Designing a nanobody against a postulated decoy of host sigma70 or sigmaS

Target sequence: MSRRQNMERWSGVVTSSIKPVATVVKEVVEETPVKTQTIVSLSDEELEHRRRANQIEFDLRIARSYNSKNDDARSRNLQFALTLSDWTSLMSQPTCLYSGKVFSSRGDSPNSRTMERINPMLGYTPENTIAVTKAANSEKSSLDAFMKGSVILPEVKLKLLRKAAYQIEKQLKIKG

Starting nanobody, numbered sequentially along its chain: EVQLVESGGGLVQAGGSLRLSCVASGITYKLVYMAWYRQPPGNERDWVATILGDITFYADSVKGRFTVSRDNAKNTLYLQMNSLEPEDTATYYCWDRKNVIWGQGTLVTVSS

Every structure and every effect on binding described here is a computer prediction, not a measurement.

1. Q: With arginine in place of the binder's Tyr33, in CDR1, does predicted binding drop? A: Yes, it drops steeply. The tyrosine hydrogen-bonds to Gln93 in a target loop and packs against both that residue and Leu97. With arginine, the model finds no reliable placement for the binder. A flexible, charged chain is probably a poor stand-in for a flat ring here. The starting design remains the reference.

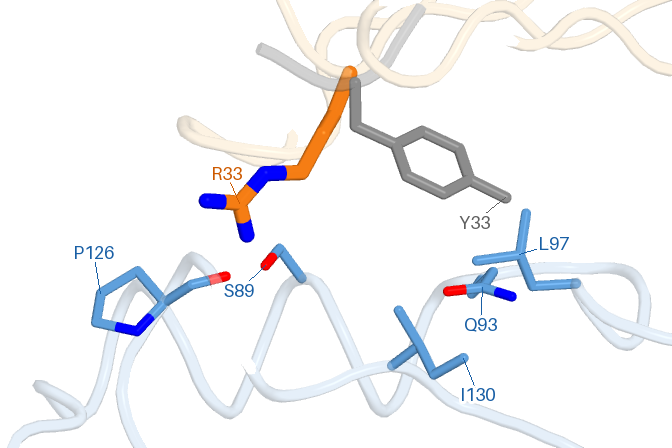
Arginine in place of Tyr33 near target Gln93 and Leu97, with the old side chain gray, the new one orange and target residues blue. Dashes in these pictures mark polar contacts in a single prediction; the text counts only contacts that most of the models share.

2. Q: Does isoleucine in place of Val100, in the binder's CDR3, give the target a stronger partner? A: Yes, a stronger predicted partner. Valine rests against Ser89 and Ser92 on a target helix. Isoleucine keeps both contacts and also reaches Thr88, so its extra carbon seems to cover more of the helix. This candidate becomes the reference.

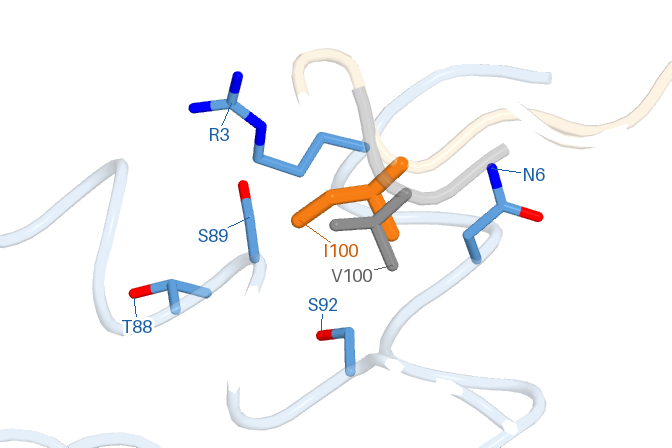
Isoleucine in place of Val100, with target Thr88, Ser89 and Ser92.

3. Q: Is glutamine in place of the binder's Arg97, in CDR3, better, worse or equivalent? A: Far worse in the prediction, with no dependable pose. Arginine packs against target Ser89 and Leu90, hydrogen-bonds to Ser89 through its own backbone, and bonds to the backbones of target Pro126 and Thr129. Glutamine, shorter and uncharged, probably cannot bridge these two stretches of the target. The reference stands.

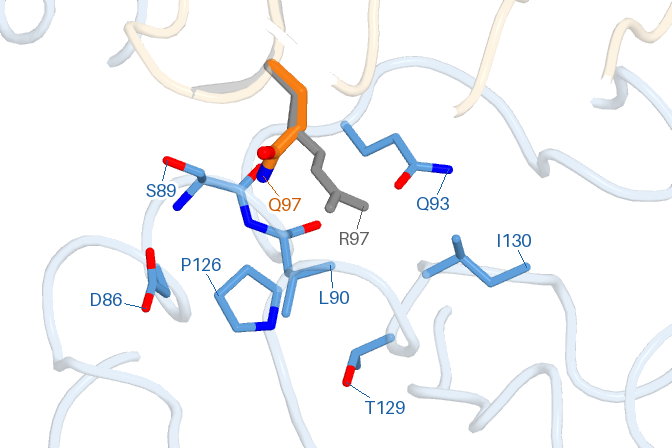
Glutamine in place of Arg97, laid onto the earlier pose, with target Ser89, Leu90, Pro126 and Thr129.

4. Q: Does glycine in place of Leu52, in the binder's CDR2, qualify as an improvement? A: It doesn't; predicted binding goes down. Leucine only grazes target Leu97, Ile118, Glu127 and Ile130, and glycine makes no lasting contact. The binder shifts, gaining some contacts elsewhere but losing the hydrogen bonds from its Tyr33 and Tyr37 to target Gln93 and Thr95. Even a lightly touching side chain may help seat the binder, and leucine stays.

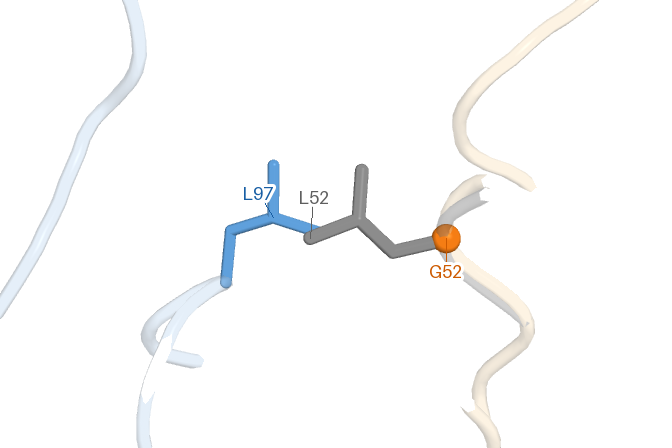
Glycine in place of Leu52 near target Leu97, with the old binder laid onto the new pose.

5. Q: With alanine in place of the binder's Ile100, does predicted binding fall? A: Yes, sharply, and the model cannot settle on a pose. A lone methyl group presumably leaves bare much of the helix surface that isoleucine covers at target Thr88, Ser89 and Ser92. Isoleucine is kept.

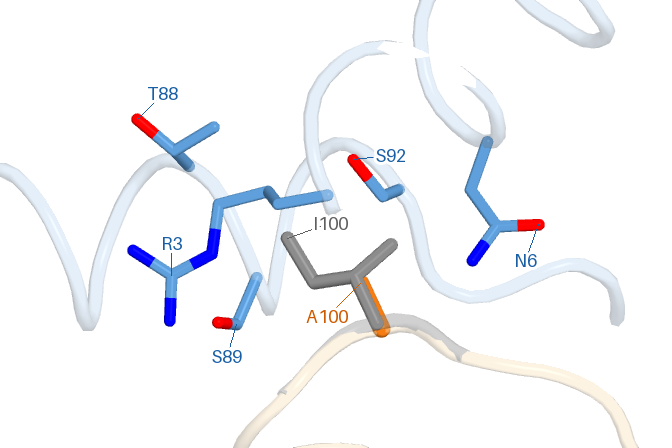
Alanine in place of Ile100, laid onto the earlier pose, with target Thr88, Ser89 and Ser92.

6. Q: Do arginine in place of Tyr33 and leucine in place of Asn99 make the binder a stronger partner? A: No, a much weaker one by prediction, with no trustworthy pose. Asn99, in CDR3, has no steady hold on the target, whereas Tyr33 engages target Gln93 and Leu97. The result echoes that of arginine alone, so leucine brings no rescue, though its own effect is unknown. Neither is kept.

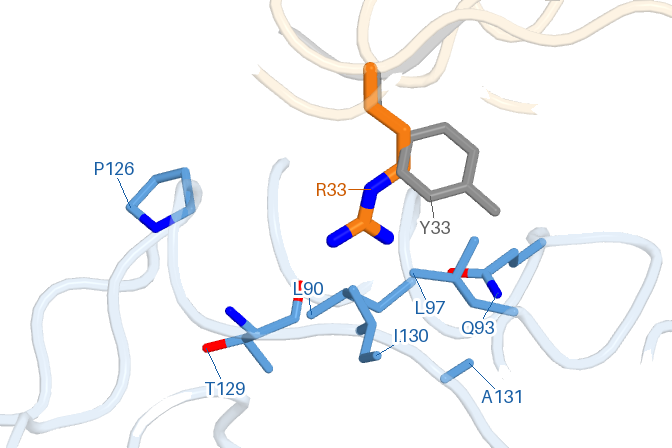
Arginine in place of Tyr33, laid onto the earlier pose, with target Gln93, Leu97 and Ile130.

7. Q: How does asparagine in place of Thr50, in the binder's CDR2, compare with the reference? A: It is predicted to bind far worse. Both side chains pack against target Leu97, so the contacts do not explain the loss. Possibly the compact, branched threonine suits a leucine neighbor better than a more polar amide does. Threonine stays.

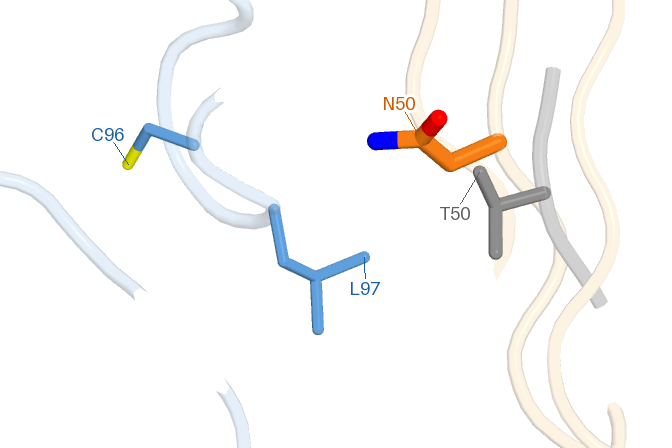
Asparagine in place of Thr50, with target Cys96 and Leu97.

8. Q: Do phenylalanine in place of Tyr33 and leucine in place of Ile100 together improve the binder? A: They don't; computed binding goes down. Phenylalanine still packs against target Gln93 and Leu97 but lacks the hydroxyl to bond with Gln93, which now accepts the binder's Arg97 as a hydrogen-bond partner. Leucine touches target Ser89 and Ser92 but misses Thr88. Either loss could matter, and the reference is unchanged.

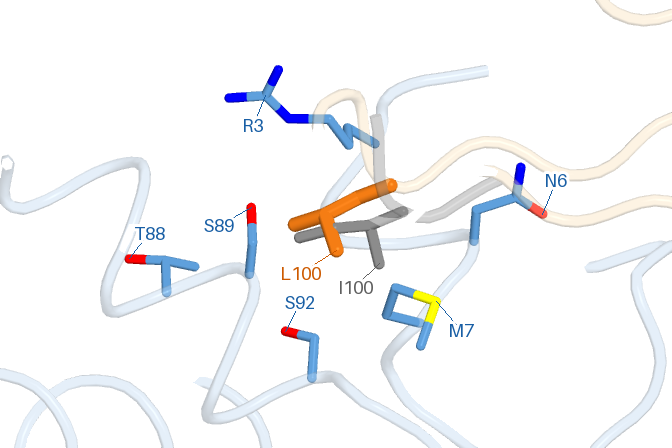
Leucine in place of Ile100, with target Thr88, Ser89 and Ser92.

9. Q: With asparagine in place of the binder's Tyr33, does modelled binding drop? A: Yes, heavily, and no convincing pose emerges. Asparagine can form hydrogen bonds, but it likely lacks the reach and broad face with which tyrosine meets target Gln93 and Leu97. Tyrosine is retained.

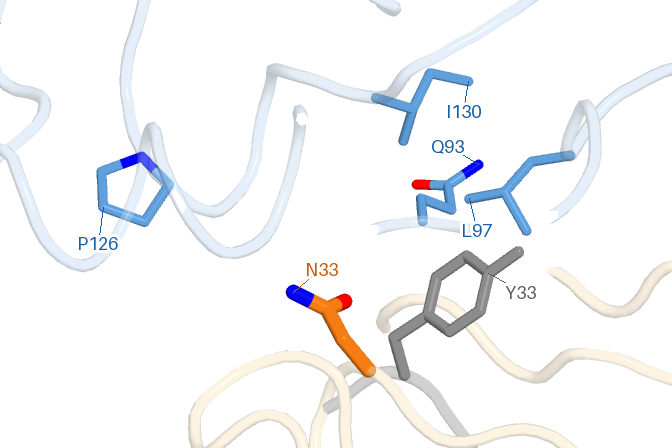
Asparagine in place of Tyr33, with target Gln93 and Leu97.

10. Q: Do phenylalanine in place of Leu52 and tyrosine in place of Phe57, both in the binder's CDR2, give a stronger partner? A: Yes, the model predicts a stronger one. In a shifted pose, Phe52 packs against target Ile118, Glu127 and Ile130, which leucine only brushes. Tyr57 keeps the old ring's contact with target Leu97 but not with Tyr98. Fuller packing on the two isoleucines is a plausible cause, though neither substitution is tested alone. Both enter the reference.

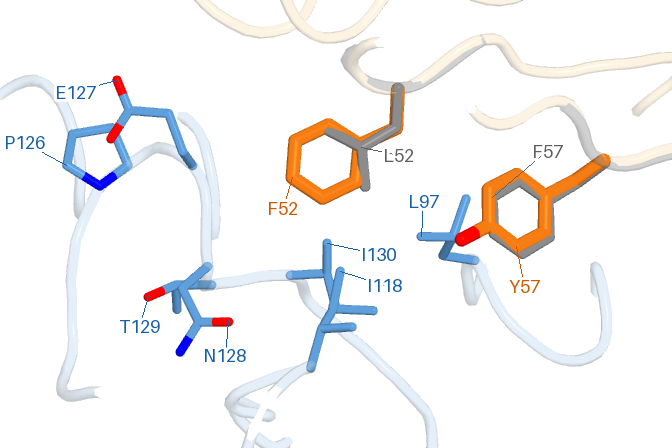
Phenylalanine in place of Leu52 and tyrosine in place of Phe57, with target Leu97, Ile118, Glu127 and Ile130, the old binder laid onto the new pose.

11. Q: Is the binder better, worse or equivalent with asparagine in place of Tyr57 and tyrosine in place of Arg97? A: Far worse, as computed, with no reliable placement. The candidate gives up both the ring lying against target Leu97 and the arginine that bonds to the backbones of target Pro126 and Thr129. Their shares of the loss cannot be separated, and the reference stands.

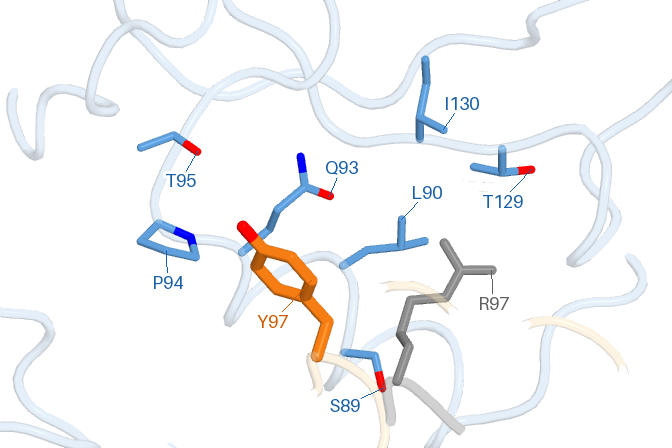
Tyrosine in place of Arg97, with target Ser89, Leu90, Gln93 and Thr129.

12. Q: Does phenylalanine in place of the binder's Thr50 count as an improvement? A: It doesn't; predicted binding plunges and the pose becomes uncertain. A ring might suit target Leu97 chemically, but it may be too bulky for the space threonine fills. Together with the asparagine result, this suggests a site particular about size and shape. Threonine remains.

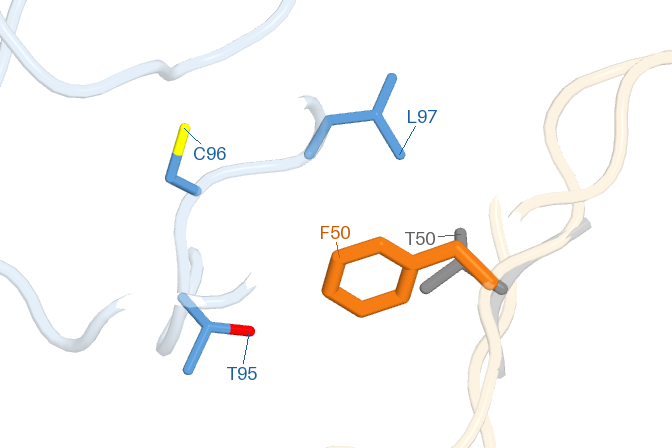
Phenylalanine in place of Thr50, laid onto the earlier pose, with target Thr95, Cys96 and Leu97.

13. Q: With isoleucine in place of the binder's Tyr33 and histidine in place of its Arg97, does expected binding drop? A: Yes, by a wide margin, and the binder adopts a different pose. Ile33 touches target Leu97 but loses Gln93. His97 packs against target Leu97 and Ile130 and bonds to the Thr129 backbone, but lacks arginine's links to Ser89, Leu90 and Pro126. The new contacts apparently cannot replace the old, and neither substitution is kept.

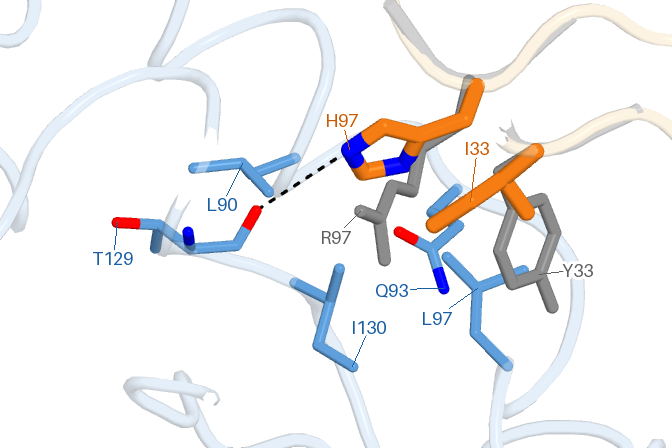
Histidine in place of Arg97 and isoleucine in place of Tyr33, with target Leu90, Gln93, Leu97, Thr129 and Ile130, the old binder laid onto the new pose.

14. Q: Does serine in place of Ile55, in the binder's CDR2, give the target a stronger partner? A: Yes, a stronger one in the prediction. The pose shifts, but neither residue holds a steady contact with the target, so contacts offer no explanation. A small polar side chain may act indirectly on how the loop sits. This candidate becomes the reference.

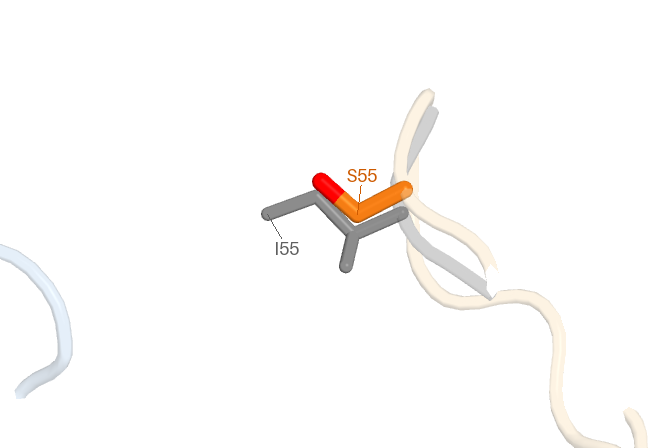
Serine in place of Ile55, with no target residue close enough to be drawn.

15. Q: Where does leucine in place of the binder's Tyr57 stand against the reference? A: Its predicted binding is far worse. Leucine scarcely reaches target Leu97, and the binder shifts. Its Phe52 picks up Leu97 but leaves Glu127, while its Arg97 gains target Gln93 and loses Leu90 and the Pro126 backbone bond. Hydrophobic character alone seems insufficient here, and tyrosine stays.

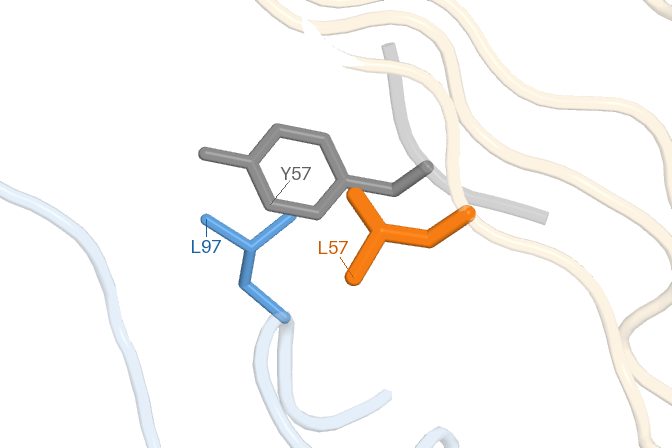
Leucine in place of Tyr57, with target Leu97.

16. Q: Does glycine in place of the binder's Tyr57 qualify as an improvement? A: It doesn't; modelled binding falls a long way. Glycine has no lasting target contact. Again the binder shifts, its Phe52 meeting target Leu97 and its Arg97 trading the Pro126 backbone bond for Gln93. The repeated pattern suggests that a ring at position 57 steadies the wider interface. The reference is unchanged.

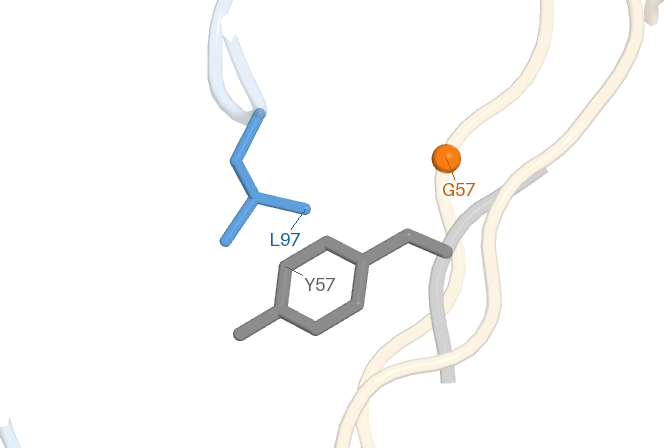
Glycine in place of Tyr57, with target Leu97.

The best design is candidate 14, which carries Phe52, Ser55, Tyr57 and Ile100. It is predicted to bind far better than the starting nanobody, and its interface is modelled with confidence.

Final sequence: EVQLVESGGGLVQAGGSLRLSCVASGITYKLVYMAWYRQPPGNERDWVATIFGDSTYYADSVKGRFTVSRDNAKNTLYLQMNSLEPEDTATYYCWDRKNIIWGQGTLVTVSS

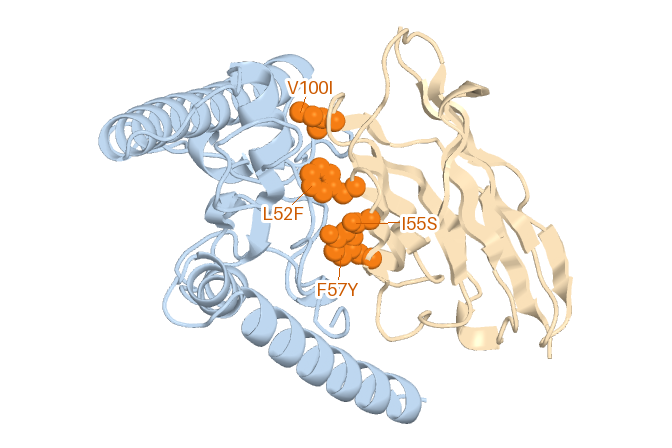
The whole final complex, with the target pale blue, the binder pale orange and the side chains that differ from the start as orange spheres.

Against this target, the predictions favor a CDR3 with arginine at position 97, linking the target's helix to the backbones of Pro126 and Thr129, and isoleucine at 100, covering target Thr88, Ser89 and Ser92. Around target Leu97, they favor a binder with tyrosine at 33, which also bonds to target Gln93, a compact threonine at 50 and an aromatic ring at 57. Phenylalanine at binder position 52 appears to suit target Ile118 and Ile130, though it is tested only alongside Tyr57, and serine is preferred to isoleucine at 55 for unclear reasons.

The binder's Tyr37, Trp47, Trp95, Lys98 and Trp102 also line the modelled interface but are never varied. The predictions argue against replacing its Tyr33 or Arg97, putting asparagine or phenylalanine at 50, stripping the side chain from 52, removing the ring at 57, or shrinking 100 to alanine.